Swaps in a nanobody against a desulfoferrodoxin domain

The target was the desulfoferrodoxin ferrous iron-binding domain-containing protein from Candidatus Falkowbacteria.

Target sequence: MEPQKMKDIFNPNDLEKKHTPVIERLGGDKVLVRVGIIPHVMEEAHYIESIELYCNKALIEKKGLKSGMPAEAEFTVVELKEEDVLMARETCNLHGYWESI

Starting nanobody, numbered sequentially along the chain: QVQLQESGGGLVQAGGSLRLSCAKSGRTFTNILMGWFRQAPGKEREFVAAISSNSGNTNYADSVKGRFTILRDKGMNTAYLQMNSLEPEDTAVYYCAARELSGGKLSDEVFWGQGTQVTVSS

Structure prediction before any mutation:
Amino acid sequence: MEPQKMKDIFNPNDLEKKHTPVIERLGGDKVLVRVGIIPHVMEEAHYIESIELYCNKALIEKKGLKSGMPAEAEFTVVELKEEDVLMARETCNLHGYWESI
Amino acid sequence: QVQLQESGGGLVQAGGSLRLSCAKSGRTFTNILMGWFRQAPGKEREFVAAISSNSGNTNYADSVKGRFTILRDKGMNTAYLQMNSLEPEDTAVYYCAARELSGGKLSDEVFWGQGTQVTVSS
Repeated sequence: MEPQKMKDIFNPNDLEKKHTPVIERLGGDKVLVRVGIIPHVMEEAHYIESIELYCNKALIEKKGLKSGMPAEAEFTVVELKEEDVLMARETCNLHGYWESI
Repeated sequence: QVQLQESGGGLVQAGGSLRLSCAKSGRTFTNILMGWFRQAPGKEREFVAAISSNSGNTNYADSVKGRFTILRDKGMNTAYLQMNSLEPEDTAVYYCAARELSGGKLSDEVFWGQGTQVTVSS
């Protein structure tokens, strides 16, 4: 299944803002992924089921989330370098599979 | 204040290549989203490509995938657009754009360059 992507990243619509994961490098080997640019709800009927982090196209980890948790996950990427390319994906129970900017 | 300076435009034959550069100066952004848009005569401005300083990830319009590559310097003060296999339909004014992404929020303000002309002759 191909992930959905923000189409015009300079003028996103509301659905894209809520579902596009945002990657923040916290320093050292720590990475935070939040969903989305605008925080996504985490309710029983509507929540982010999982967040995946990739480094240089290789999956680092997929973390499951439950309703009531913050729509985010922290990852450790061993020997993370400035030039490494990070990509995140998330699955929303209602709105599908999305890929980060 | 923020300024964007494009360079690298010009005239090229179909099938040729060009590399555009965009240098940002002024206020330092925590995270920067830099990208390229283009506008052909009589058409609306359209998204071409973008790159995020924090992830290093890239996005492309479908029309340029496989032919164009966006690149960045360390620190994301300069972005490049490598354009290969150019077609007459790629003829347009290319604009660099920058936007701050901080704390997961896209700033409302988009900074634009003045544009650089790319002309692809058949």

All structures and effects described here come from computational prediction, and real binding may differ.

The first mutant, A50V/G103V, was predicted to be tolerated, binding about as well as the start. In CDR2, valine lay against target I9 just as alanine had. In CDR3, G103 had only grazed target E24 and R34, whereas V103 rested on V22 and R34. Binder L101 also reached target I37, but binder R72 came near the like charge of target R25. The added contact brought no net gain, and the start remained the running best.

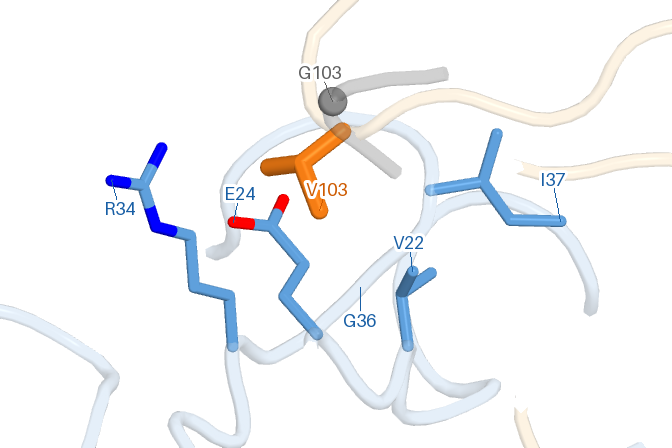
G103V near target V22, E24 and R34, with the old binder laid onto the new pose, the old side chain gray, the new one orange and the target's residues blue. Throughout, dashed lines are the polar contacts of just the one model drawn; the text goes by what most predictions agree on, which may be fewer bonds.

S55Q/G104A was predicted to weaken binding. S55 in CDR2 had nestled against target L86, paired backbones with it and hydrogen-bonded to the backbone of target I101. G104 in CDR3 had only brushed target V22, R34 and I37. The mutant could not be placed reliably. Glutamine may have been too long for a spot so near the target backbone, though the alanine could also have contributed.

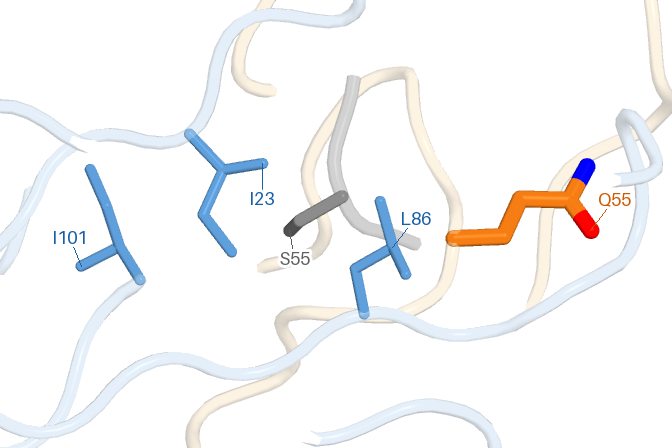
S55Q near target I23, L86 and I101, with the mutant laid onto the earlier pose.

For L33I/S52E, the prediction was weaker binding. L33 in CDR1 had leaned on target I9, and S52 in CDR2 had sat at the edge of target I101. No dependable binding arrangement emerged. Isoleucine branches closer to the backbone than leucine, and glutamate put a charge beside a hydrophobic residue, so either might have fitted poorly.

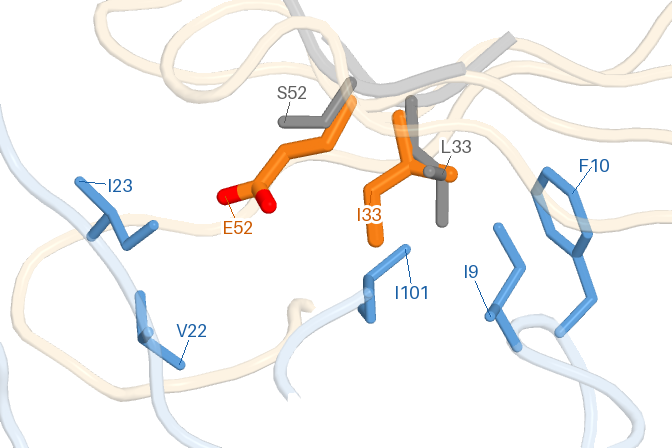
L33I and S52E with target I9, F10, V22, I23 and I101.

L33M/G104I was predicted to bind more tightly and became the running best. Where leucine had reached only target I9, M33 spanned I9, F10 and I101. I104 stayed peripheral, skimming target R34, I37 and P39, and binder N57 lost its hydrogen bond to the backbone of target S100. The long, flexible methionine bridging hydrophobic side chains seemed the likelier source of the gain, although it was not tested alone.

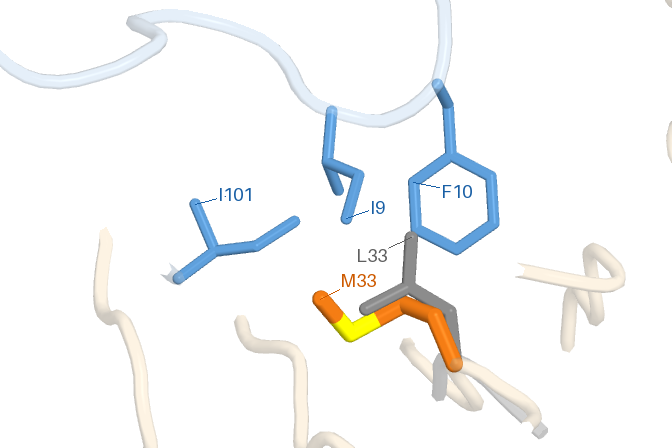
L33M with target I9, F10 and I101.

V110I, in CDR3, was predicted to strengthen binding and was carried forward. Both valine and isoleucine lay against target F10, so the gain came without a new partner. The extra carbon probably filled the space beside the aromatic ring more completely.

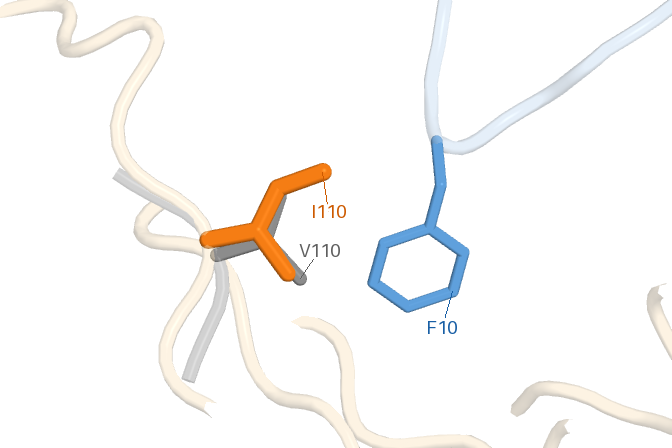
V110I beside target F10.

M33W/A97M was predicted to be severely damaging. M33 had covered target I9, F10 and I101, while A97, at the base of CDR3, had also touched F10. The model found no convincing complex. Both swaps added bulk around the same phenylalanine, which suggested overcrowding without showing which was responsible.

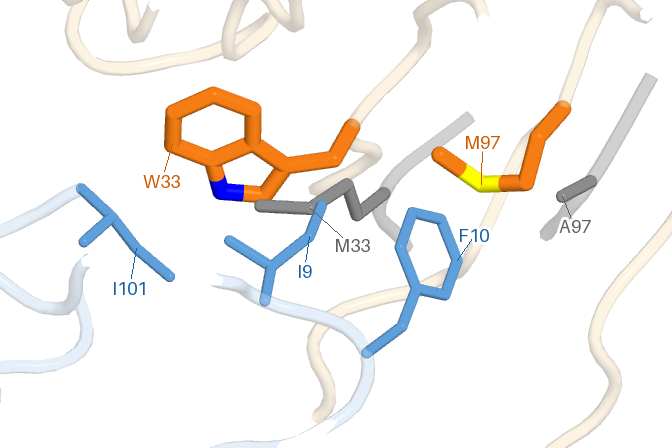
M33W and A97M with target I9, F10 and I101.

With L101G/S102D, predicted binding was much weaker. These CDR3 residues had made only glancing contact, L101 with target V22 and S102 with target E24, yet the mutant's placement became uncertain. Such light contacts hardly explained the loss. Glycine may have loosened the loop, or aspartate may have been repelled by E24.

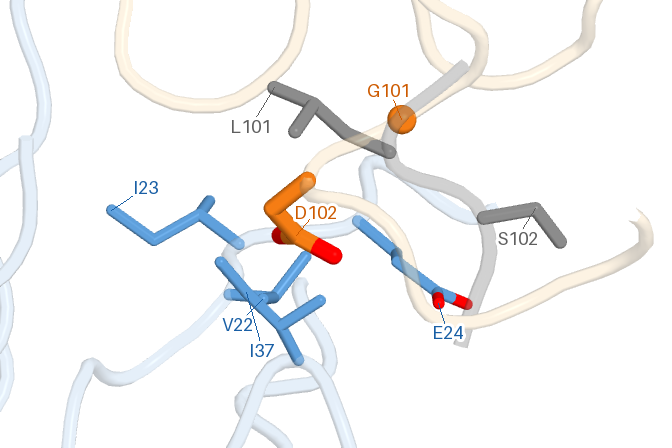
L101G and S102D near target V22, E24 and I37, with the mutant laid onto the earlier pose.

R99S was predicted to weaken binding sharply. R99 in CDR3 had lain along target F10 and hydrogen-bonded to its backbone, and the mutant had no trustworthy pose. In this version of the loop, which carried I104, the short serine apparently could not stand in for arginine.

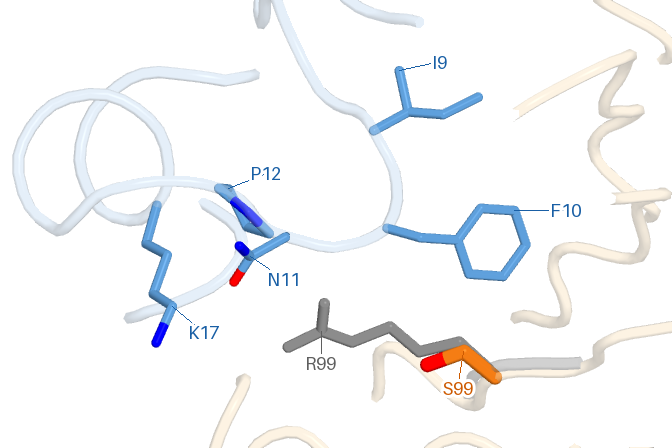
R99S near target F10, N11 and P12, with the mutant laid onto the earlier pose.

N31R/N57S was predicted to bind far more weakly. N31 in CDR1 had hydrogen-bonded to the backbone of target I23, and N57 in CDR2 had rested against target I101. The mutant did not dock convincingly. Arginine was perhaps too long to reproduce that close hydrogen bond, and serine offered less surface to I101, but the effects could not be separated.

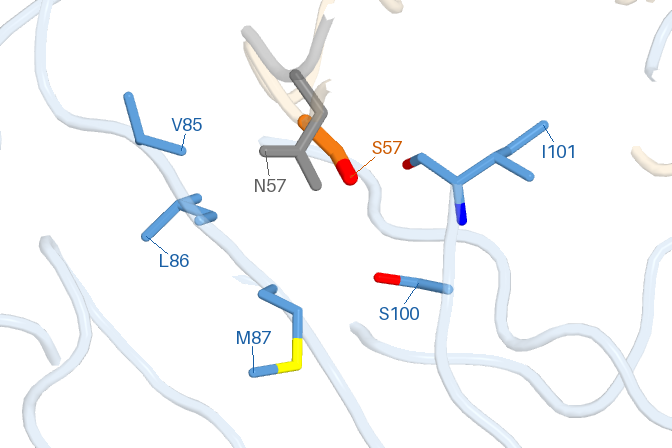
N57S with target V85, L86, M87, S100 and I101.

M33S/G103Q was predicted to be damaging. S33 kept contact with target I9 but gave up F10 and I101, while Q103 merely skimmed target R34 and I37 in place of glycine's light contact with E24 and R34. The nanobody shifted. Binder F47 and A50 left target I9, and binder N54 came off target E24. New contacts from binder S52 and N54 to target I101, and from binder L101 to target M6, did not compensate. The result was consistent with position 33 needing hydrophobic reach.

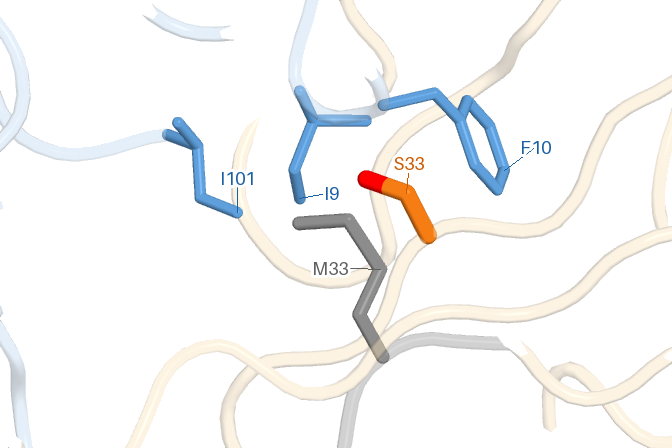
M33S with target I9, F10 and I101.

The swap N54T was predicted to weaken binding greatly. N54 in CDR2 had fitted against target E24 and R25, hydrogen-bonding to R25 through its own backbone and to the R25 backbone through its side chain. With threonine, no reliable complex formed in the model. This shorter, branched residue probably could not match the reach of the amide or the local backbone shape.

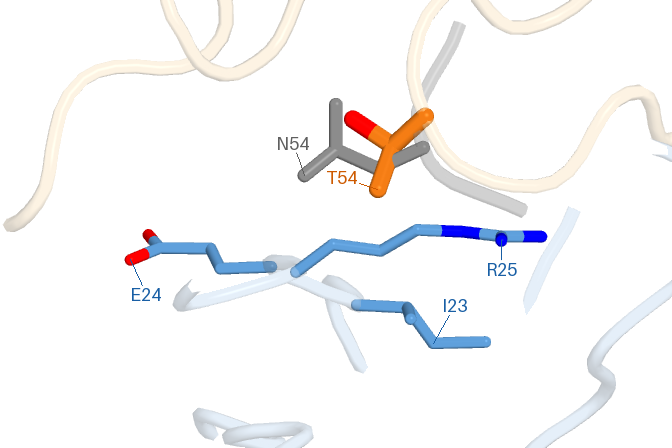
N54T near target I23, E24 and R25, with the mutant laid onto the earlier pose.

R99S/I104G was predicted to be advantageous and became the running best. S99 still touched target F10, though without arginine's hydrogen bond. I104 had held no consistent contact, and the restored glycine lay lightly along target R34, I37, I38 and P39. Binder S55 settled against target L86 but lost its bond to the target I101 backbone, and binder A50 left target I9. This mutant differed from the R99S mutant only at position 104, so the effect of serine depended on that residue. Glycine may have let CDR3 adopt a shape that isoleucine hindered.

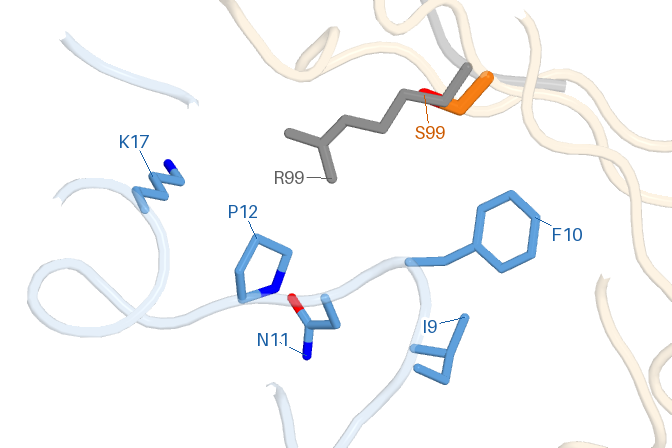
R99S with target I9, F10, N11, P12 and K17.

T30S was predicted to tighten binding and was kept in the running best. Neither threonine nor serine at this CDR1 position made lasting contact with the target, so the contacts did not explain the gain. An indirect effect on the loop bearing binder N31 was possible.

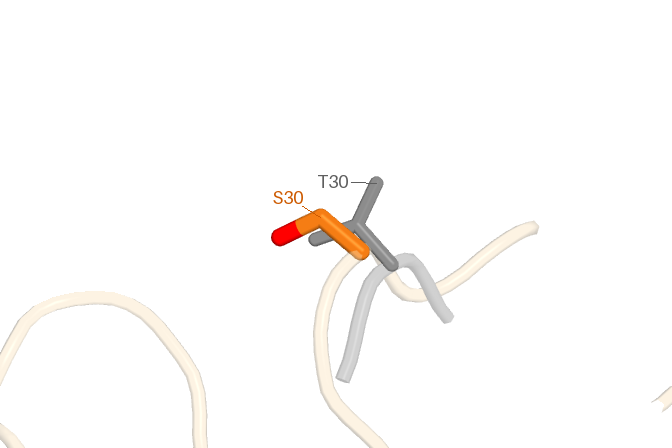
T30S, with no target residue close enough to be drawn.

For N59I/I110L, a large loss of binding was predicted. I59 in CDR2 kept asparagine's contact with target I9 but could not make its hydrogen bond to target K5. L110 still met target F10, while binder A97 lost that ring and binder A50 gained it. Binder S52 lost its bond to the target I101 backbone, and binder S55 left target L86. A new salt bridge from binder K74 to target E82 did not offset these changes. Either the missing polar group or the altered fit around F10 could have been responsible.

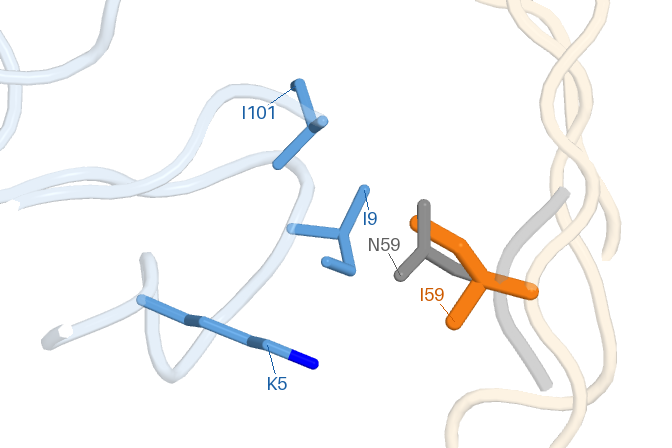
N59I with target K5, I9 and I101.

N31D/N54D was predicted to be highly damaging. The asparagines had hydrogen-bonded to the backbone of target I23 and R25, respectively, and the mutant could not be positioned with confidence. Aspartate has nearly the same shape, but its side chain cannot ordinarily donate a hydrogen bond. The swaps also brought negative charge near target E24, another plausible cost.

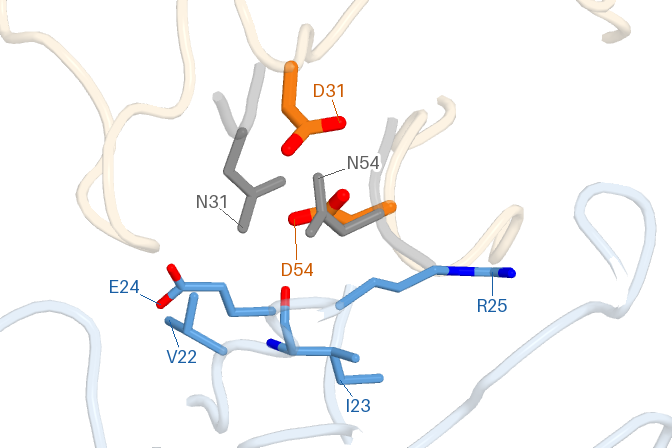
N31D and N54D with target V22, I23, E24 and R25.

G103S was predicted to bind much more weakly. In the running best, the G103 backbone had hydrogen-bonded to target E24, and with serine the binding arrangement was unresolved. Serine may have disturbed that geometry. Valine had been tolerated here alongside A50V in an earlier background, however, so a simple need for glycine did not explain it.

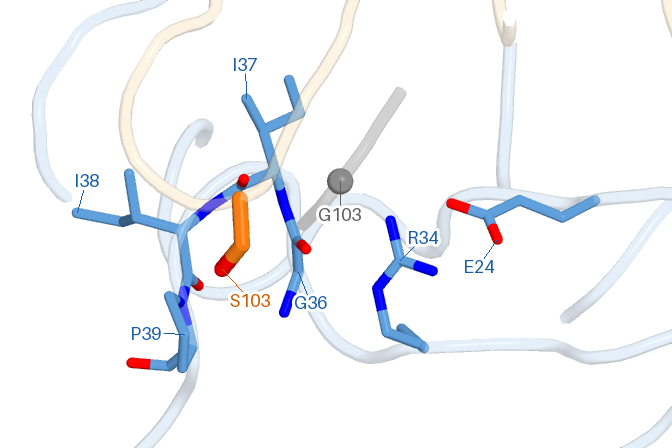
G103S near target E24, R34 and I37, with the mutant laid onto the earlier pose.

N57L/G103R was predicted to strengthen binding and became the running best. N57 had touched target I101 and hydrogen-bonded to its backbone, whereas L57 spread across target V85, L86, M87, S100 and I101, a largely hydrophobic patch suited to leucine. R103 gave up the backbone bond to target E24 and sat near the like charge of target R34. Even so, binder G104 paired backbones with target I37, and binder L106 gained target M6 and P12, while binder S55 lost its packing with target L86. Both the leucine and a repositioned CDR3 could have contributed.

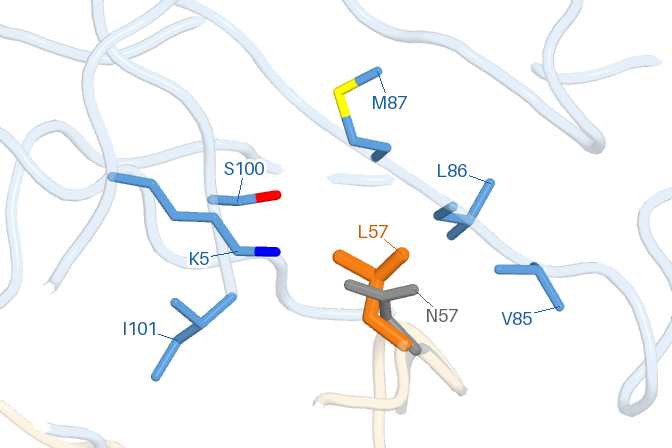
N57L with target V85, L86, M87, S100 and I101.

That mutant was the overall best, with a confidently modelled interface and far tighter predicted binding than the start. It carried T30S/L33M/N57L/R99S/G103R/V110I, with position 104 back at glycine.

Final sequence: QVQLQESGGGLVQAGGSLRLSCAKSGRTFSNIMMGWFRQAPGKEREFVAAISSNSGLTNYADSVKGRFTILRDKGMNTAYLQMNSLEPEDTAVYYCAASELSRGKLSDEIFWGQGTQVTVSS

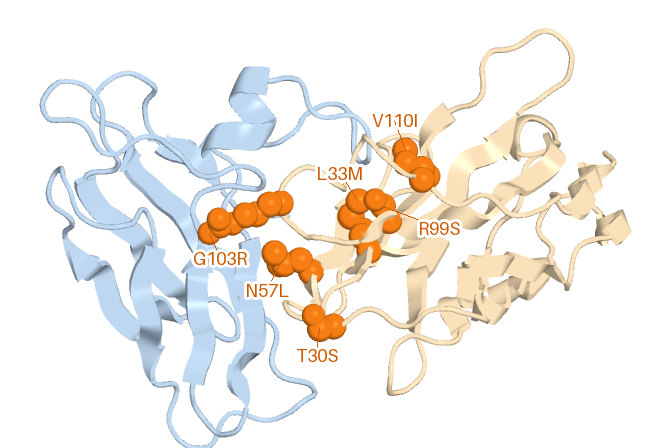
The final complex, with the target pale blue, the binder pale orange and the side chains that differ from the start as orange spheres.

Overall, the predictions favored a close, mostly hydrophobic fit around target I9 and F10. Binder M33 bridged both to target I101, binder F47 met I9, and binder F37, A97, S99, L106 and I110 surrounded F10. Isoleucine was preferred to valine at binder position 110, and the best design placed leucine at position 57 over target V85, L86, M87 and I101. Mutants that enlarged positions 33 and 97 together, or shrank 33 to serine, fared worse.

Around these patches, the predictions favored compact polar residues: binder N31 and N54 at the backbone of target I23 and R25, binder S52 and S55 at target I101 and L86, and binder N59 at target K5. Asparagine at position 54 had the most direct support. Binder S107 and D108 added a hydrogen bond and a salt bridge to target K17, though neither was varied. In CDR3, the predictions favored pairing S99 with G104, whose backbone met target I37. They argued against S99 with I104, threonine at 54, serine at 103, and combinations that brought acidic side chains near target E24.